Mutating a helical minibinder against an Elstera phosphohydrolase

The target is a phosphohydrolase from Elstera: MTALTLIPLPDAPAEGRGPWLQTHSGGRWYYLDPRPSDVVWRDIAQALGQVVRFAGHLSAPYSVAQHCVEVADLVSPDAAPYALLHDAHEAYLGDWPTPLKQALAAYGKRPALRHLEDVSALAIHRAAGLEFPPPPGIAAEVKYADGVLLATEARDLHPGAPQGLPGANHPLPRKLKPQRWANAADTWLERARILLPRMD

The starting binder is: DDDDDDDDEEAYEAFKRRYQEFFEEQKDEYNEEFEELKKEIEEEAADGDGLDDEELREAIEEAREDLEDQAVELMKEHFKDR

Structure prediction before any mutation:
């Protein structure tokens, strides 16, 4: 019975805002009802520096924070703020590899995860003064650059140097060197101060 | 060792410039194409039996994703013979 595979997500409870994550700054991130006013940029930077890509299966830790900075550095200036934020919701949700999301889709659960990703991304983009979804031309530029970094990361950081990963594009002509997590977090935050229209 | 780092940085900056120049030329066209497609979907939804609000949102999202995929494929062709 497939009619029950999509359960509408609830509105926030009348009394409260539903389940929440305790953030580094002492605030709360409400997964069902995140708001721009909940955003603390240091929390995002701190968490992204400690969320590792490839579920930790690379030769050394490599953070989502560094990934976002690398994508932002590649794209044109008008796309750069969107590139920096394209995985910012993973500060709260973690990094779910593409094959894990595909496995969720096989059980009809991908729409729920996508909704949770989108409401967090919307709150973060609004806090930064950016559109969500991004304008289509910007989204395409960021998506291609994301695939460039995926291929580069696999080449330089994965012990098997896998080829043909879904979404991979032509890799950078420069070797990628992973940063320590704290440096990656600091760099992400410094880029946010430069790139984002609003930081409050 | 330093000479290798300089060559890598030069190659990276050349790749970055080529990348940014390509998208600088294409982005406005994709944005305009999407707005035209969105308008067509909205007009069709208004004319016949229509789409409910959720169906309309889904049709627009699908159109956005299709254009995004087309742009990515064009970019792959652009960089095919680097």
């Amino acid at each position: 019975m497939t009619a029950l595979t999509l359960i509408p997500l609830p509105d926030a409870p009348a009394e409260g805002r539903g389940p929440w994550l305790q953030t580094h700054s002492g605030g709360r991130w409400y997964y069902l009802d995140p708001r721009p006013s909940d955003v603390v940029w240091r929390d995002i930077a701190q968490a992204l520096g400690q969320v590792v890509r490839f579920a930790g299966h690379l030769s050394a830790p490599y953070s989502v924070a560094q990934h976002c900075v690398e994508v932002a550095d590649l794209v044109s200036p008008d796309a750069a703020p969107y590139a920096l934020l394209h995985d910012a919701h993973e500060a709260y949700l973690g990094d779910w590899p593409t094959p894990l999301k595909q496995a969720l889709a096989a059980y009809g659960k991908r729409p729920a995860l996508r909704h949770l990703e989108d409401v967090s991304a919307l709150a973060i983009h609004r806090a930064a003064g950016l559109e969500f979804p991004p304008p289509p031309g910007i989204a395409a530029e960021v998506k291609y650059a994301d695939g460039v970094l995926l291929a580069t990361e696999a080449r330089d950081l994965h012990p098997g140097a896998p080829q043909g990963l879904p979404g991979a594009n032509h890799p950078l002509p420069r070797k990628l060197k992973p940063q320590r997590w704290a440096n990656a977090a600091d760099t992400w935050l410094e880029r946010a101060r430069i790139l984002l229209p609003r930081m409050d | 060792d330093d000479d290798d780092d300089d060559d890598d940085e030069e190659a990276y900056e050349a790749f970055k410039r080529r990348y940014q120049e390509f998208f600088e030329e294409q982005k406005d066209e994709y944005n305009e194409e999407f707005e035209e497609l969105k308008k067509e979907i909205e007009e069709e939804a208004a004319d016949g039996d229509g789409l409910d609000d959720e169906e309309l949102r889904e049709a627009i999202e699908e159109a956005r994703e299709d254009l995004e995929d087309q742009a990515v494929e064009l970019m792959k062709e652009h960089f095919k013979d680097r």

All structures and effects here are computed predictions, and none has been confirmed by experiment.

Tyr12→Ile, Phe15→Tyr and Phe23→Arg, in the binder's first helix, make the modelled interaction much weaker. Ile12 still meets target Leu172 and Arg174. Tyr15 gains a hydrogen bond to the target's His170 backbone but leaves Val148, while Arg23 forms a salt bridge with target Glu141 but leaves Ala140 and Tyr144. The new polar bonds apparently do not repay the lost contacts, and the starting sequence remains the working design.

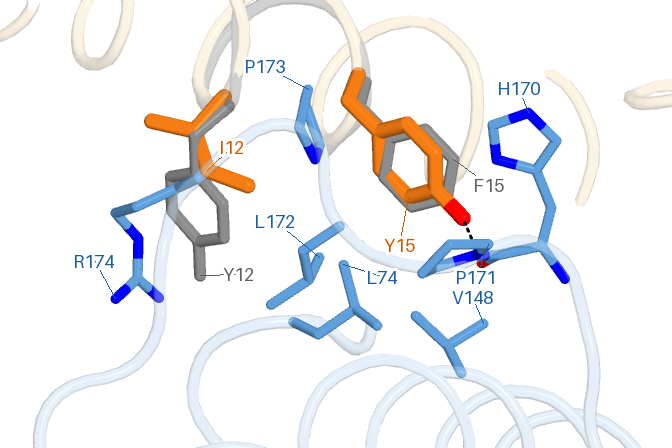
Phe15→Tyr and Tyr12→Ile near target Val148, His170, Leu172 and Arg174, with old side chains gray, new ones orange and target residues blue. In every panel, a dashed line is a polar contact in that particular model; only those that persist from model to model count as bonds in the text.

Lys27→Tyr, with Asp69→Glu and Val72→Ala in the second helix, is predicted to impair binding. Tyr27 stays against target Gly137 and Ile138 but cannot make lysine's salt bridges to Asp78 and Glu141. The other mutations both give up contact with target Lys143, so either helix could be responsible.

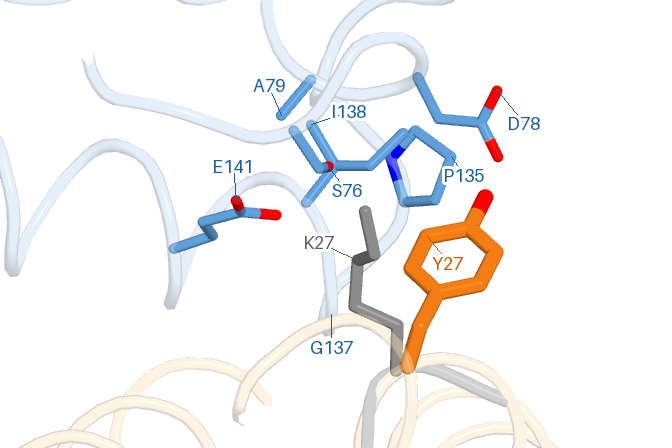
Lys27→Tyr beside target Asp78, Gly137, Ile138 and Glu141.

With Asp5→Ser, Phe23→Tyr and Arg64→Ser, the modelled interaction gets weaker. Binder Asp5 hardly engages the target, and Tyr23 loses target Tyr144. Arg64 lies along target Pro133 and Pro136 and hydrogen bonds to the Pro134 backbone, whereas serine is probably too short to cover that loop.

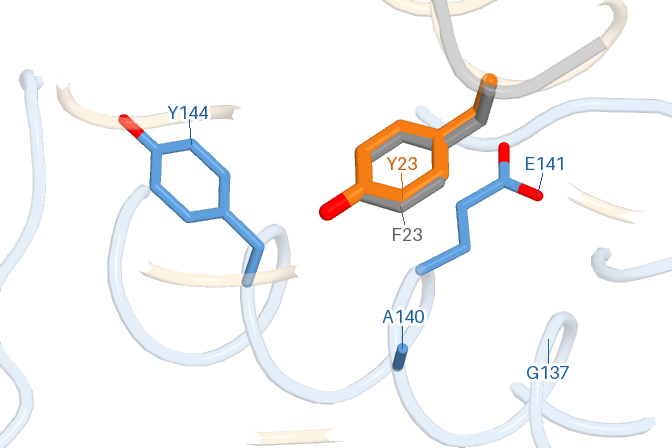
Phe23→Tyr near target Ala140, Glu141 and Tyr144.

The variant carrying Tyr19→Trp, Phe23→Leu and Asp69→Glu has a weaker modelled interaction. Trp19 occupies tyrosine's site among target Leu74, Val75 and Tyr144 and also reaches Val148. However, Leu23 retains only target Glu141, and Glu69 drops the salt bridge to target Lys143. Binder Gln20 loses contacts too, perhaps displaced by the larger ring next door.

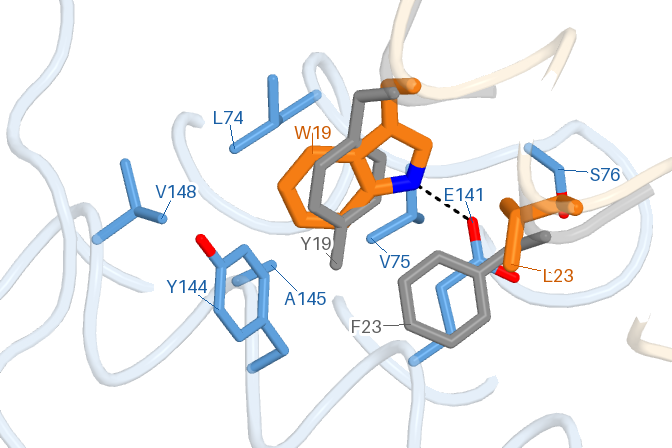
Tyr19→Trp and Phe23→Leu among target Leu74, Glu141, Tyr144 and Val148.

Tyr19→Phe, Phe23→Ala and Met75→Val leave predicted binding about the same, and are not kept. Phe19 preserves tyrosine's packing without its hydrogen bonds to the target backbone, suggesting that the ring matters more than the hydroxyl. Val75 still touches target Tyr144. Ala23 meets only target Glu141, so a ring at binder position 23 is dispensable in this combination.

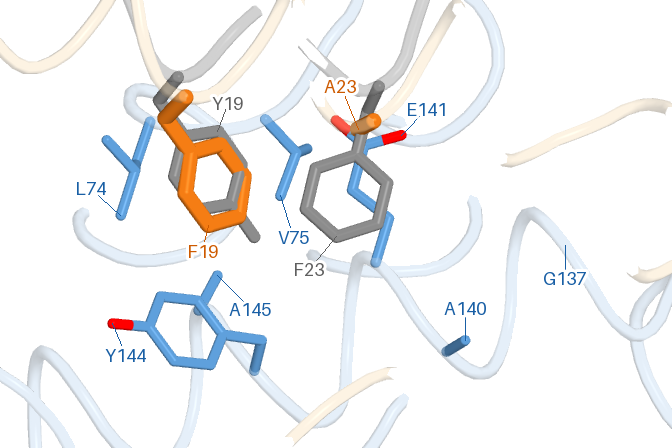
Tyr19→Phe and Phe23→Ala with target Leu74, Val75, Glu141 and Tyr144.

Combining Asp5→Glu, Glu9→Asp and Phe34→Ser weakens the modelled interaction. The direct contacts explain little, since Asp9 keeps the salt bridge to target Arg174 and Ser34 still meets target Pro136. The cost may be indirect, as binder Lys27 comes away from target Ser76, Gly137 and Ile138.

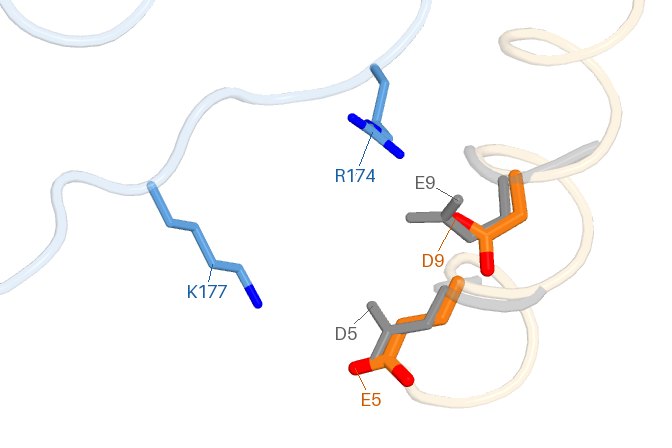
Glu9→Asp and Asp5→Glu near target Arg174 and Lys177.

Together, Tyr19→Glu, Phe23→Met and Arg64→Leu are predicted to impair binding. Glu19 abandons target Leu74 and Val75 and puts a negative charge beside target Glu141, which probably repels it. Met23 covers less surface than phenylalanine, and the Leu64 side chain cannot hydrogen bond to the target's Pro134 backbone.

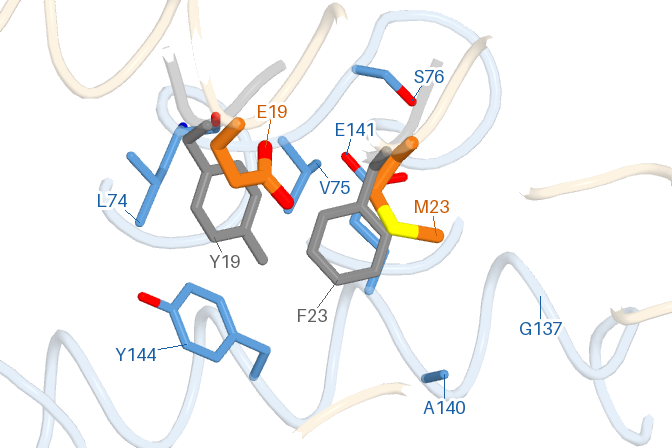
Tyr19→Glu and Phe23→Met beside target Leu74, Val75, Glu141 and Tyr144.

With Phe15→Val, Gln20→Leu and Lys27→Asn, the modelled interaction gets stronger. Asn27 exchanges lysine's salt bridges for hydrogen bonds to target Glu141 and the Gly137 backbone. Val15 keeps only target Pro173, and Leu20 only target Ser76. Elsewhere, binder Tyr19 loses some contacts, while Phe23, Glu68 and Val72 gain target Val75, Pro136 and Ala140, respectively. The benefit may therefore come from the helices settling differently. This variant becomes the working design.

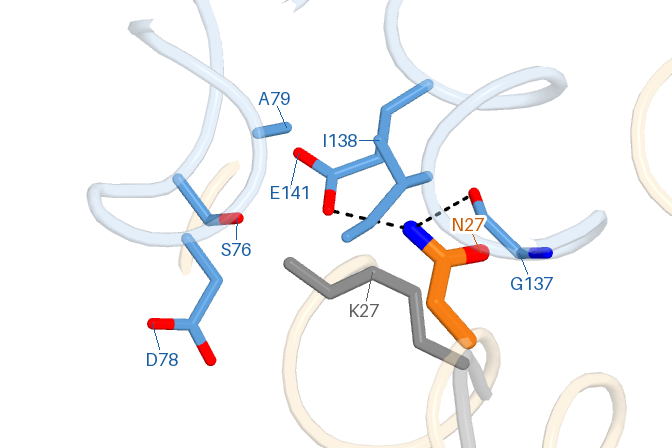
Lys27→Asn near target Ser76, Asp78, Gly137 and Glu141.

On that background, Leu20→Ala, Glu58→Ile and Glu61→Asp are predicted to impair binding. None of the new side chains holds a lasting contact. Ala20 loses target Ser76 and Asp61 loses target Met1 and Thr2, plausibly because both are shorter than the residues they replace.

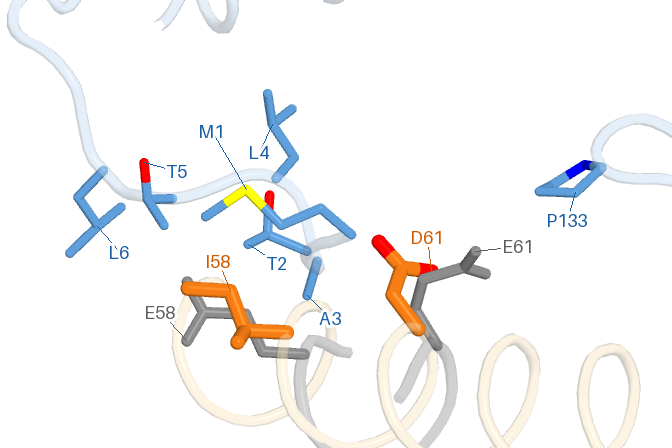
Glu61→Asp and Glu58→Ile alongside target Met1, Thr2, Thr5 and Leu6.

Lys16→Asp, Glu61→Gln and Lys76→Gly weaken the modelled interaction sharply. The binder can no longer be placed reliably, so only the old contacts offer clues. Lys16 donates a hydrogen bond to the target's Asp73 backbone, which an aspartate side chain cannot do. Glycine at binder position 76 removes the side chain resting on target Tyr144 and may also loosen the second helix.

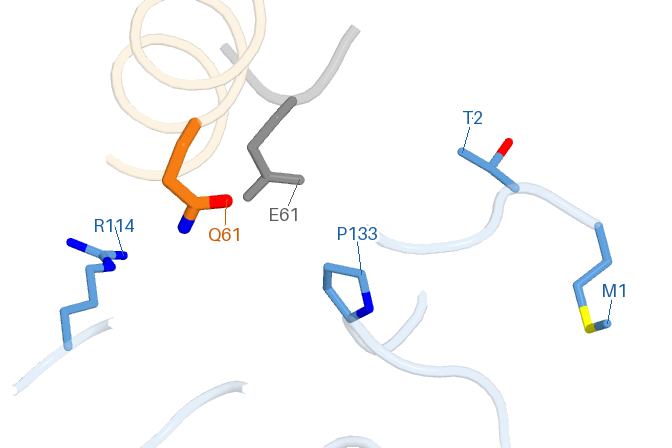
Glu61→Gln with target Met1, Thr2, Arg114 and Pro133.

The combination of Lys16→Asp, Glu58→Ile and Glu61→Val is predicted to impair binding severely, again leaving the binder's position uncertain. Both variants with Asp16 fare badly, which suggests that an acid near target Asp73 is unwelcome, although neither tests that mutation alone.

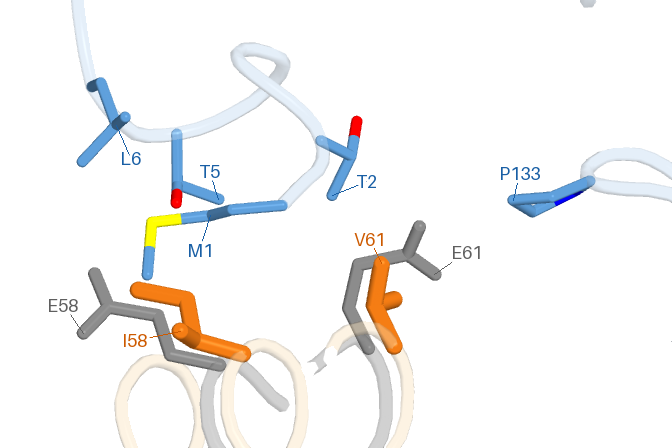
Glu61→Val and Glu58→Ile, overlaid on the working design's pose, near target Met1, Thr5 and Leu6.

Val15→Ile, Glu65→Phe and Lys76→Tyr give a weaker modelled interaction. Ile15 touches target Pro173 as valine does, and Tyr76 moves from target Tyr144 to Asn169 and His170. Phe65 forfeits a salt bridge to target Arg114 and a hydrogen bond to the Met1 backbone, a plausible source of the decline.

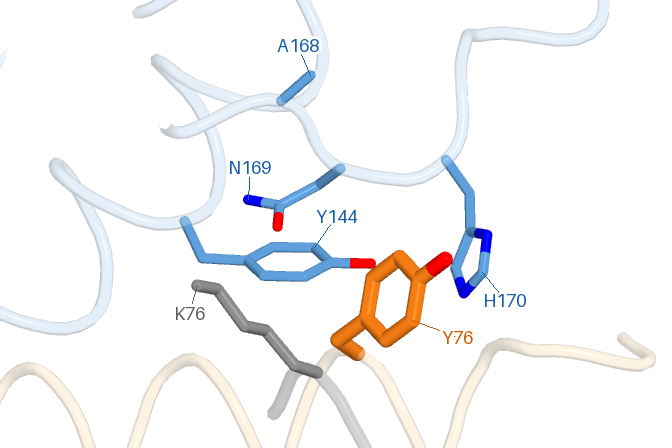
Lys76→Tyr near target Tyr144, Asn169 and His170.

With Tyr12→Glu, Phe34→Leu and Arg82→Gln, the modelled interaction becomes far weaker, and no dependable arrangement emerges. In the working design, Tyr12 lies against target Leu74, Leu172 and Arg174, Phe34 covers target Pro136, and the terminal Arg82 only grazes the target. Putting a carboxylate against those leucines is a likely problem.

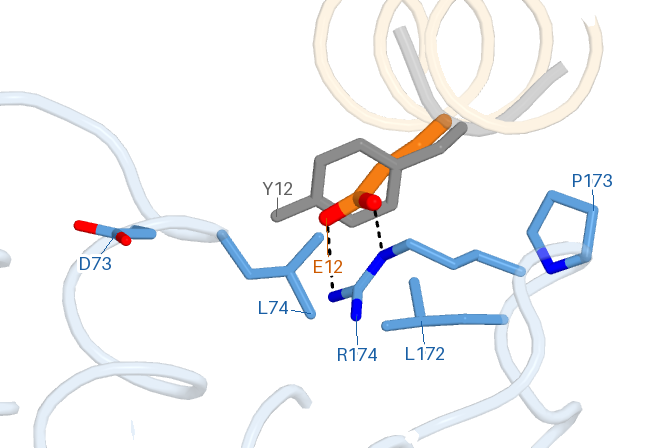
Tyr12→Glu among target Leu74, Leu172 and Arg174.

Asn27→Ile, Glu61→Arg and Arg64→Tyr are predicted to improve binding. Tyr64 keeps the hydrogen bond to the target's Pro134 backbone and spreads across Leu6, Pro133, Pro134 and Pro136. Aromatic rings pair well with proline, which may help here. Ile27 gives up asparagine's hydrogen bonds but stays on target Gly137, and Arg61 only brushes target Leu6. Binder Arg57 also gains target Leu4 and Thr5, so credit cannot go to one residue. All three mutations enter the working design.

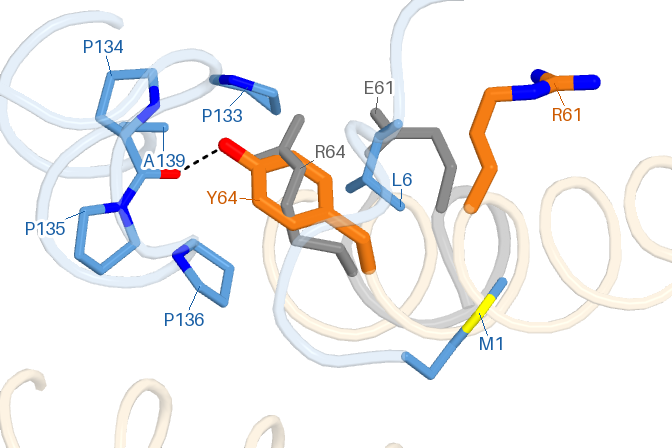
Arg64→Tyr and Glu61→Arg beside target Leu6, Pro133, Pro134 and Pro136.

Adding Lys76→Arg, Phe79→Met and Arg82→Tyr near the binder's C-terminus makes the modelled interaction much weaker. Arg76 and Tyr82 gain hydrogen bonds to target Asn169 and His170, and Met79 stays on target Tyr144. Binder Phe23 and Met75 lose some packing, but the contacts do not readily explain so large a drop.

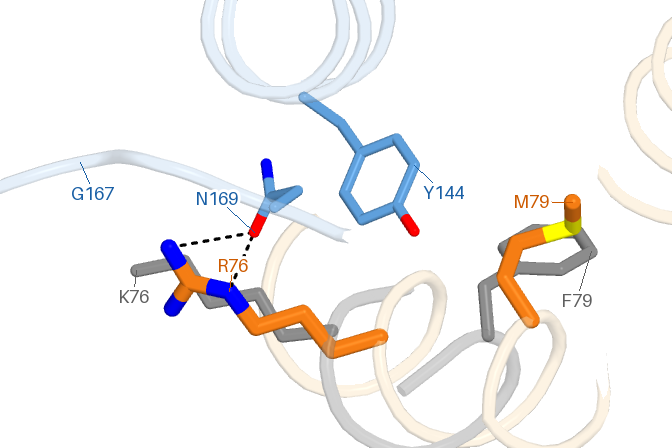
Lys76→Arg and Phe79→Met near target Tyr144 and Asn169.

Glu9→Arg, Phe23→Ile and Ala71→Leu are predicted to impair binding greatly, with no trustworthy placement of the binder. Arg9 reverses the charge that pairs with target Arg174, Ile23 replaces the ring on target Val75 and Glu141, and Leu71 adds bulk near target Ala140. Repulsion, lost packing or crowding could each contribute.

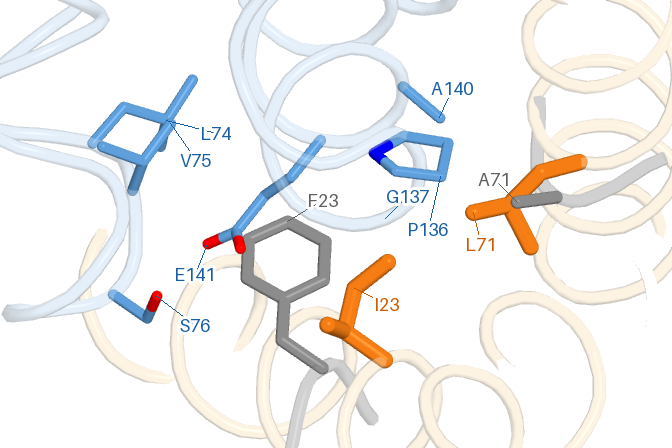
Phe23→Ile and Ala71→Leu with target Val75, Ala140 and Glu141.

The best design overall carries Phe15→Val, Gln20→Leu, Lys27→Ile (by way of Asn), Glu61→Arg and Arg64→Tyr. Its interface is confidently predicted, and its modelled interaction is far stronger than the starting design's.

Its sequence is: DDDDDDDDEEAYEAVKRRYLEFFEEQIDEYNEEFEELKKEIEEEAADGDGLDDEELREAIREAYEDLEDQAVELMKEHFKDR

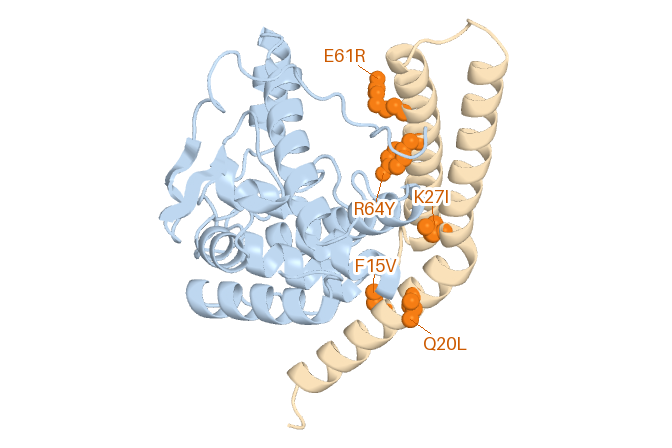
The whole final complex, with the target pale blue, the binder pale orange and side chains that differ from the start as orange spheres.

Against this target, the predictions favor aromatic side chains on the nonpolar patches: binder Tyr12 against target Leu74 and Leu172, Tyr or Phe at binder position 19 against target Leu74 and Tyr144, and binder Phe34 and Tyr64 on the target's proline-rich loop. Binder Phe23, Met75 and Phe79 add packing around target Glu141 and Tyr144. Moderate aliphatic side chains suffice at binder positions 15, 20 and 27. The polar contacts that appear worth keeping are binder Glu9 with target Arg174 and binder Lys16 with the target's Asp73 backbone.

The predictions disfavor variants with acids at binder positions 12, 16 or 19, arginine at 9, or a side chain at 64 that loses the hydrogen bond to the proline loop. They also tend to disfavor new hydrogen bonds gained at the expense of packing. Because every variant changes several residues, these preferences for individual positions remain inferences.